Biochemist: The target is an HCP-like protein from leotiomyceta: MFAWLADPKGANNPLSQVLYGLALRHGWGCEPDVERGVTYLTAAASNAATVEQLALQAGLKKGGAYKGELVLAIFELGNSFRHGWGTAKDPVAAKQYYETAANLGDTDAMNEAAWCYVEGFGCKKDKAEMQSLVT

The starting nanobody, numbered sequentially like the target, is: EVQLVESGGGLVQAGGSLRLSCVASGITISGHVLAWYRQPPGNERDWVATILGSLTIYADSVKGRFTVSRDNAKNTLYLQMNSLEPEDTATYYCWDHKYYIWGQGTLVTVSS

Structural biologist: Every structure and outcome here is computed rather than measured.

Biochemist: What happens when the nanobody takes Ile57 to Phe, Tyr58 to Glu and Lys98 to Gln?

Structural biologist: This candidate scores far below the start. In CDR2, Ile57 originally rests against target Phe2, Leu19 and Trp28, while Tyr58 has no steady contact. In CDR3, Lys98 forms salt bridges with target Asp106 and Asp108, which neutral glutamine cannot replace. No reliable pose emerges, so the cause is uncertain.

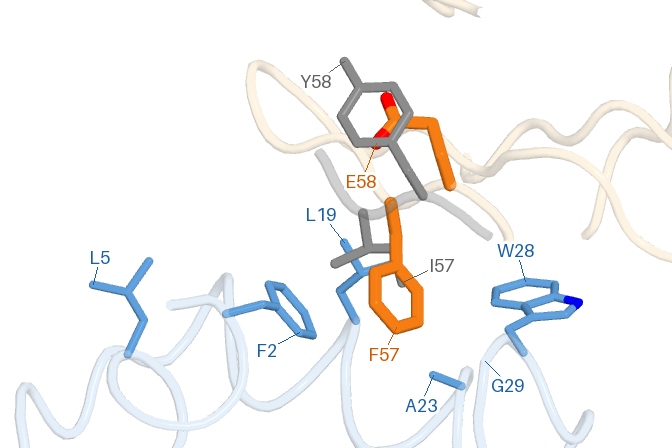
Ile57 to Phe and Tyr58 to Glu near target Phe2, Leu19 and Trp28, with old side chains gray, new ones orange and target residues blue. Dashes in these pictures mark polar contacts in a single prediction; the discussion ignores those that don't recur across predictions.

Biochemist: And His97 to Phe, Lys98 to Trp and Tyr99 to Arg, all in CDR3?

Structural biologist: A much weaker binder is expected. His97 normally hydrogen-bonds to target His26 and Glu76, and Tyr99 to target Asp108. The model cannot place this candidate confidently, perhaps because the aromatic replacements give up polar bonds and the charge at 98.

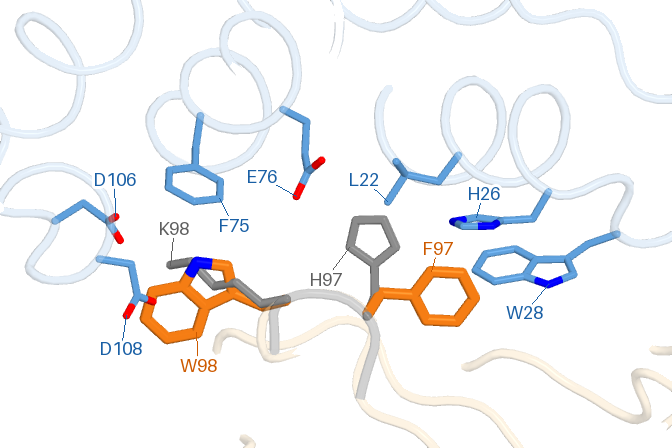
His97 to Phe and Lys98 to Trp, overlaid on the earlier pose near target His26, Glu76 and Asp108.

Biochemist: What about Ile57 to Tyr with Tyr58 to Ile?

Structural biologist: The pair scores below the start. Tyr57 keeps target Phe2 and Leu19 but trades Trp28 for Ala23, and position 58 still has no steady partner. The ring may fit this hydrophobic patch less well than isoleucine.

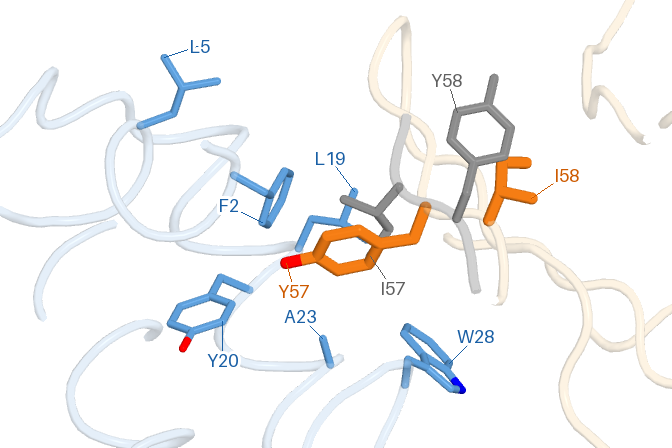
Ile57 to Tyr and Tyr58 to Ile near target Phe2, Leu19, Ala23 and Trp28.

Biochemist: How do Gly53 to Ala, His97 to Phe and Lys98 to Phe fare?

Structural biologist: They are predicted to destabilize the complex. The nanobody adopts another pose: Ala53 meets target Gln96 and Tyr97, and the phenylalanines meet target Gln53 and Asn103. The original hydrogen bonds and salt bridges at 97 and 98 are gone.

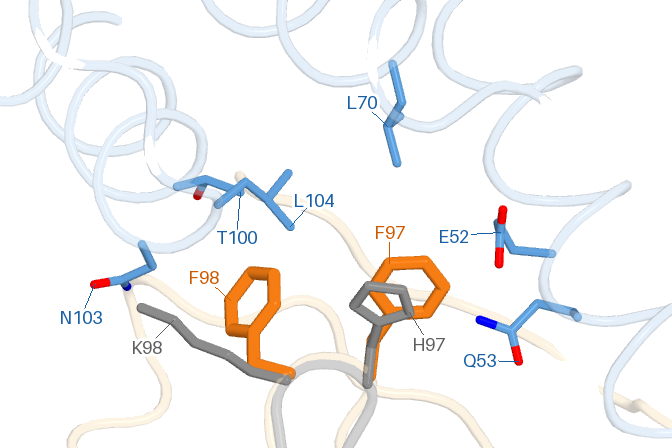
His97 to Phe and Lys98 to Phe near target Gln53 and Asn103, with the earlier binder overlaid on this candidate's pose.

Biochemist: Suppose we take Ser54 to Leu, Leu55 to Tyr and His97 to Tyr?

Structural biologist: That scores far below the start. Ser54 only grazes target Leu15, but Leu55 lies against target Leu15, Ser16 and Leu19. Larger side chains might crowd both loops, though there is no dependable pose to show it.

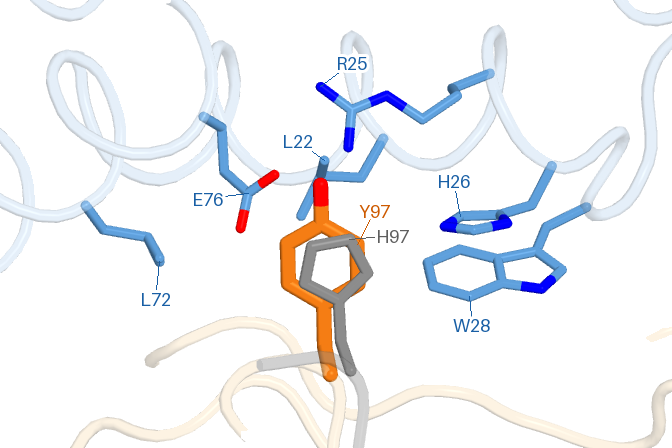
His97 to Tyr, overlaid on the earlier pose near target Leu22, His26 and Glu76.

Biochemist: And just His97 to Phe and Lys98 to Phe?

Structural biologist: The predicted destabilization is large, with no convincing pose. Phenylalanine side chains can supply neither histidine's hydrogen bonds nor lysine's charge, which plausibly matters beside the target's acidic residues.

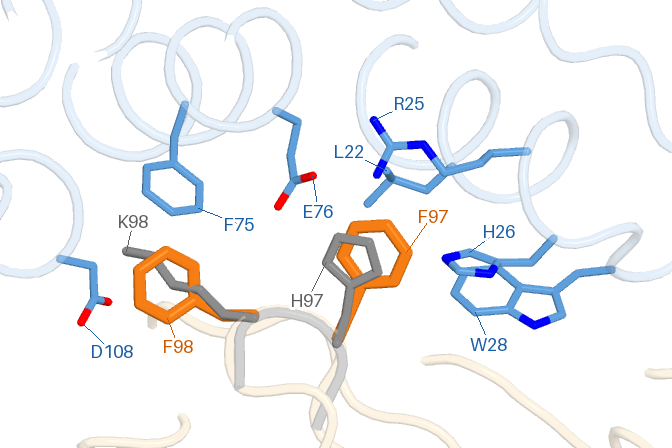
His97 to Phe and Lys98 to Phe, overlaid on the earlier pose near target His26, Glu76 and Asp108.

Biochemist: What do Leu52 to Pro and Ser54 to Phe do?

Structural biologist: They are expected to make a far weaker binder. Leu52 sits among target Leu15, Val18, Leu19 and Leu72. Proline has less reach and could distort CDR2, but the pose is too uncertain to separate that from the bulk of Phe54.

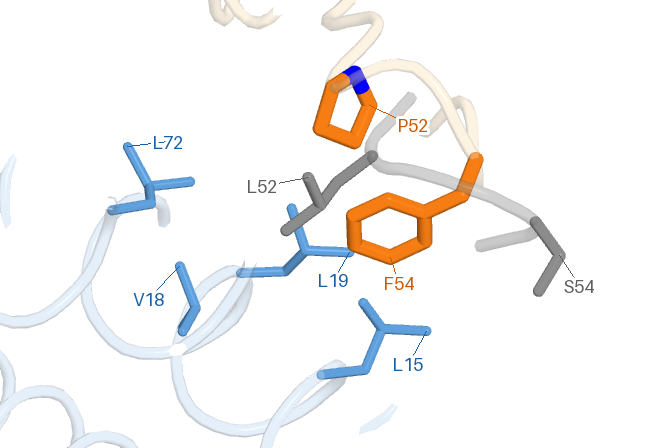
Leu52 to Pro and Ser54 to Phe near target Leu15, Val18, Leu19 and Leu72.

Biochemist: How about Ser54 to Gly, Lys98 to Arg and Tyr99 to His?

Structural biologist: This candidate scores above the start and becomes the current lead. Arg98 keeps both salt bridges and the contact with target Phe75, His99 keeps the hydrogen bond to target Asp108, and Gly54 still brushes target Leu15. Arginine's broad charged group may suit the paired aspartates, but unchanged partners leave the gain unexplained.

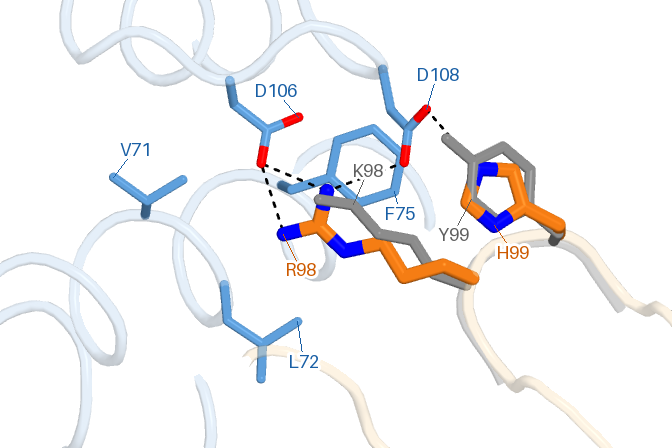
Lys98 to Arg and Tyr99 to His near target Phe75, Asp106 and Asp108.

Biochemist: From there, Thr50 to Ile, Arg98 to Pro and Tyr100 to Glu?

Structural biologist: A weaker binder than the current lead is expected. Ile50 touches target Trp28 as threonine does, but Pro98 forfeits both salt bridges, and Glu100 loses tyrosine's faint contacts with target His26 and Trp85. Elsewhere, His97 drops its bond to target His26, and CDR2 loses some packing.

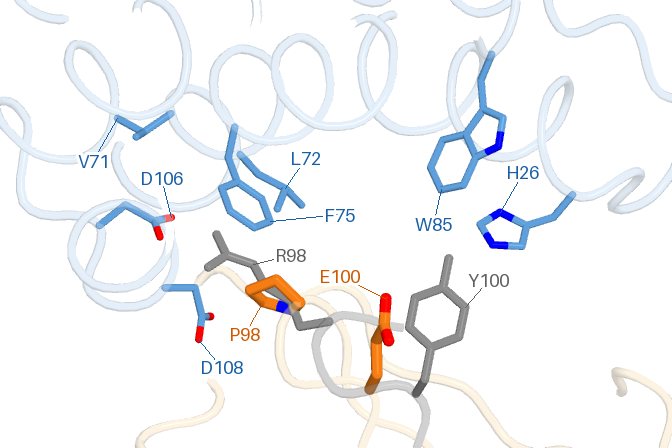
Arg98 to Pro and Tyr100 to Glu near target His26, Trp85, Asp106 and Asp108.

Biochemist: And Gly31 to Asn, in CDR1, with Arg98 to Lys?

Structural biologist: It scores about level with the current lead, which stays. Lys98 preserves the salt bridges, and Asn31 just reaches target Leu72. Either positive side chain seems workable here.

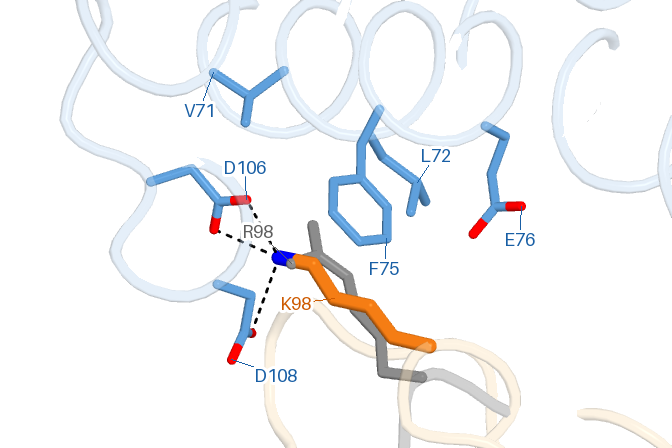
Arg98 to Lys near target Phe75, Asp106 and Asp108.

Biochemist: What of Trp95 to His, His97 to Glu and Arg98 to Tyr?

Structural biologist: They are predicted to destabilize the complex severely, and the pose is unresolved. Trp95 ordinarily leans on target Trp28. Shrinking it, removing the positive charge and putting glutamate beside target Glu76 could all contribute.

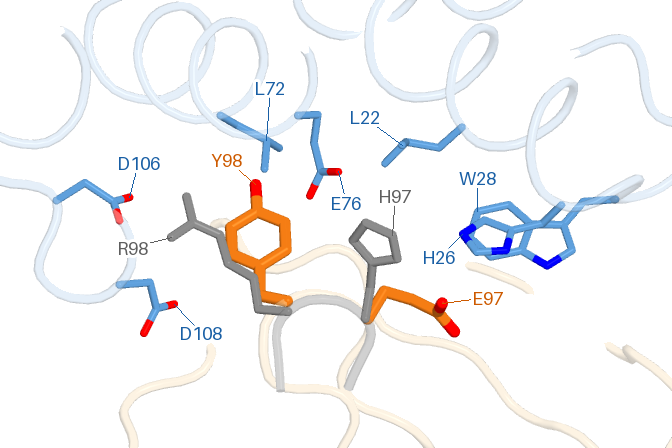
His97 to Glu and Arg98 to Tyr, overlaid on the earlier pose near target Glu76, Asp106 and Asp108.

Biochemist: How do Gly31 to Asn, Leu52 to Tyr and Gly54 to Ser compare?

Structural biologist: This is expected to be a stronger binder, and it becomes the current lead. Tyr52 retains target Leu15, Val18 and Leu72, gives up Leu19 and adds a hydrogen bond to Glu69. A greasy ring with a polar tip plausibly suits that spot, though the mutation is not isolated. Asn31 and Ser54 make little or no contact, and His97 loses its bond to target Glu76.

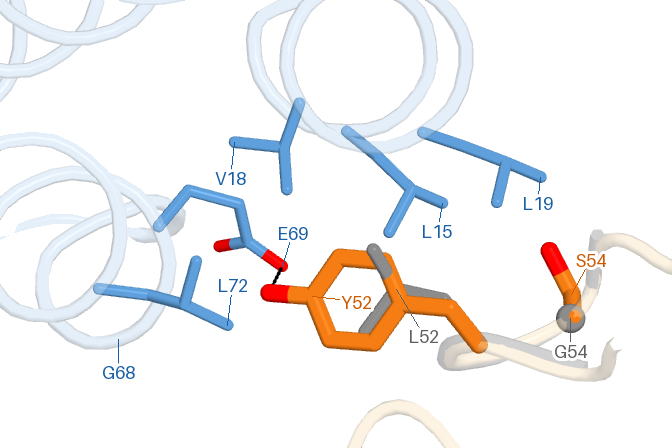
Leu52 to Tyr and Gly54 to Ser near target Leu15, Val18, Glu69 and Leu72.

Biochemist: Next, Ile57 to Leu, Arg98 to Phe and His99 to Tyr?

Structural biologist: The candidate scores far below the current lead. Phe98 still touches target Phe75 and Asp108 but forms no salt bridges. Leu57 loses target Trp4, Tyr99 retains only its hydrogen bond, and Tyr52's bond to target Glu69 disappears. His97 bonds to target Glu76 again, evidently without compensating.

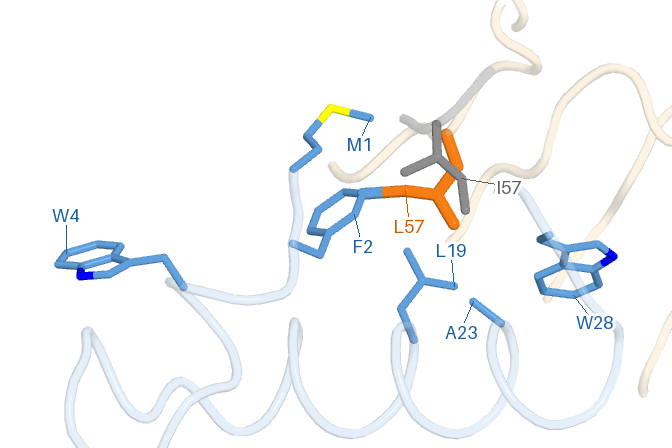
Ile57 to Leu near target Phe2, Trp4, Leu19 and Trp28.

Biochemist: And His32 to Lys with Tyr100 to Gln?

Structural biologist: Together they are predicted to stabilize the complex, giving a new current lead. Position 32 has no steady contact before or after, and Gln100 gives up tyrosine's packing against target Trp85. The contacts do not account for the gain.

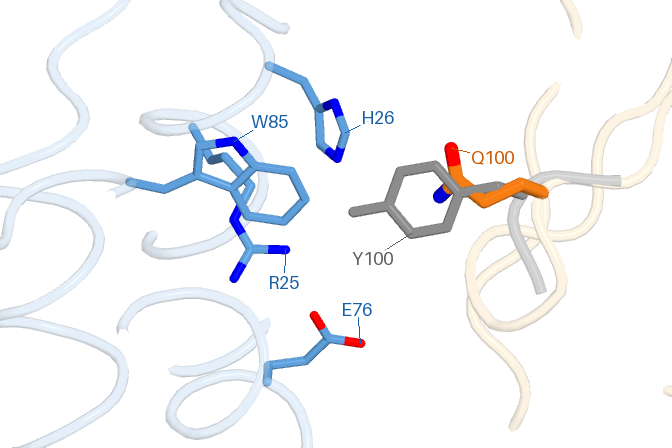
Tyr100 to Gln near target His26 and Trp85.

Biochemist: What follows from Thr50 to His, Tyr52 to Leu and Arg98 to Tyr?

Structural biologist: A far weaker binder is expected. The nanobody relocates, with His50 against target Phe81 and Tyr97, Leu52 against target Ser46, and Tyr98 against target Thr39 and Ala43. Earlier leads accommodate Leu52, so I suspect the lost charge or the larger residue beside target Trp28.

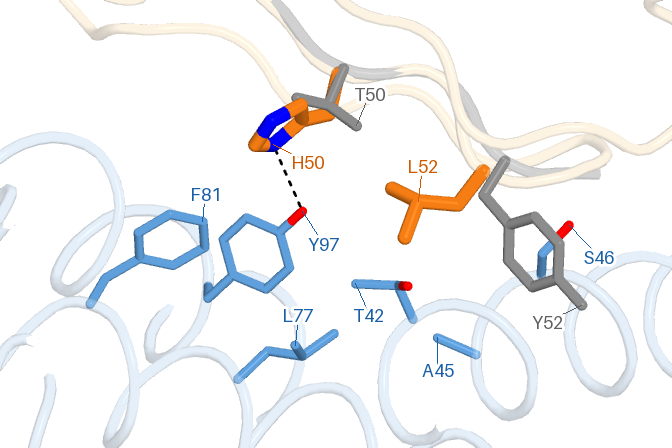
Thr50 to His and Tyr52 to Leu near target Ser46, Phe81 and Tyr97, with the earlier binder overlaid on this candidate's pose.

Biochemist: How about Ile57 to Leu, Arg98 to Lys and His99 to Tyr?

Structural biologist: Although conservative, this set scores far below the current lead. Lys98 holds the salt bridges but leaves target Phe75, Leu57 leaves target Trp28, and Tyr99 loses the hydrogen bond to target Asp108. Charge alone appears insufficient.

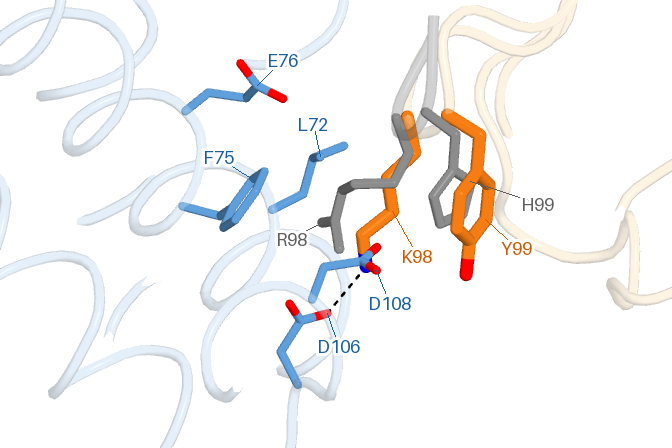
Arg98 to Lys and His99 to Tyr near target Phe75, Asp106 and Asp108.

Biochemist: And Tyr52 to Ser, Ile57 to Leu and His99 to Tyr?

Structural biologist: Those are predicted to destabilize the complex greatly. Little Ser52 touches only target Leu19, abandoning tyrosine's packing and hydrogen bond, and Leu57 again misses target Trp28. Every candidate pairing Leu57 with Tyr99 fares badly, but their effects cannot be separated.

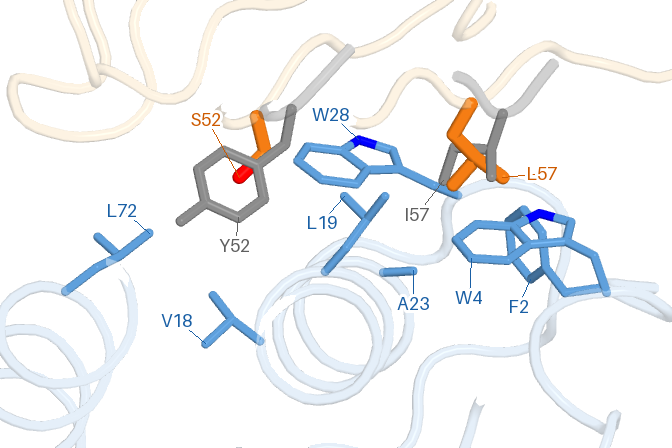
Tyr52 to Ser and Ile57 to Leu near target Val18, Leu19, Trp28 and Leu72.

Biochemist: What about Gly53 to Ser, Arg98 to Tyr and His99 to Ser?

Structural biologist: The result scores far below the current lead. Tyr98 keeps its packing without the salt bridges, and Ser99 has no steady contact, probably being too short for target Asp108. Ser53 merely skims target Leu15 and Glu69, while Tyr52 loses its bond to the latter.

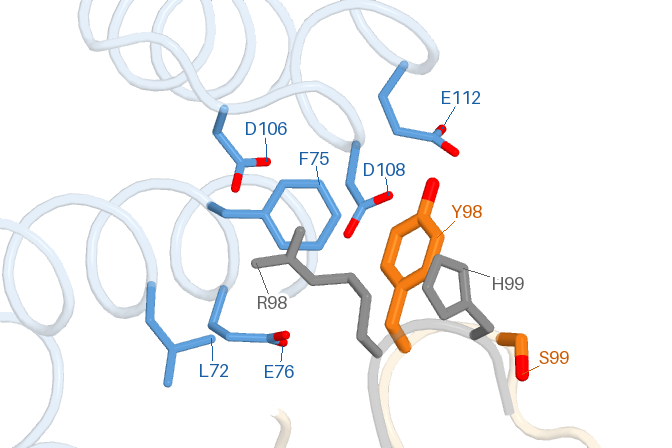
Arg98 to Tyr and His99 to Ser near target Phe75, Asp106 and Asp108.

Biochemist: Which design comes out best overall?

Structural biologist: The one carrying Gly31 to Asn, His32 to Lys, Leu52 to Tyr, Lys98 to Arg, Tyr99 to His and Tyr100 to Gln. It scores far above the start, with a confidently modelled interface: EVQLVESGGGLVQAGGSLRLSCVASGITISNKVLAWYRQPPGNERDWVATIYGSLTIYADSVKGRFTVSRDNAKNTLYLQMNSLEPEDTATYYCWDHRHQIWGQGTLVTVSS

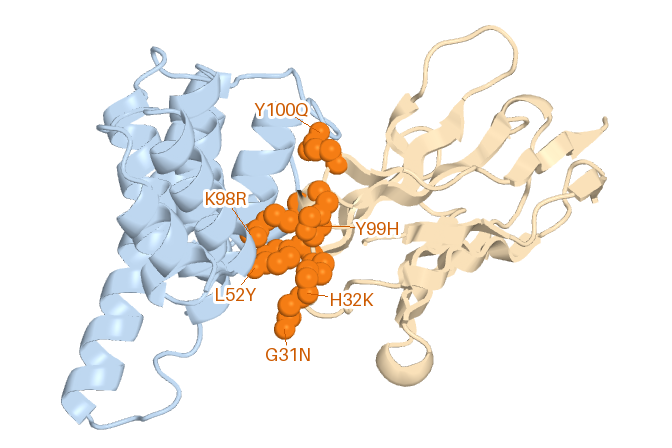
The whole final complex, with the target pale blue, the binder pale orange and side chains differing from the start as orange spheres.

Biochemist: So what does this target want from a binder?

Structural biologist: The predictions favor hydrophobic packing alongside well-placed polar groups. Nanobody Val33, Trp47, Thr50, Ile57 and Trp95 surround target Trp28, and Tyr37 hydrogen-bonds to it. Leu55 and a sizeable side chain at 52 cover the target's leucine-rich patch, with Tyr52 also reaching target Glu69. In CDR3, they favor histidine at 97 for target His26, arginine or lysine at 98 for target Asp106 and Asp108, and a hydrogen-bond donor such as histidine at 99.

They disfavor candidates that neutralize 98, replace His97 or Ile57, or put proline or serine at 52. Since the mutations always come in groups, those preferences remain inferences.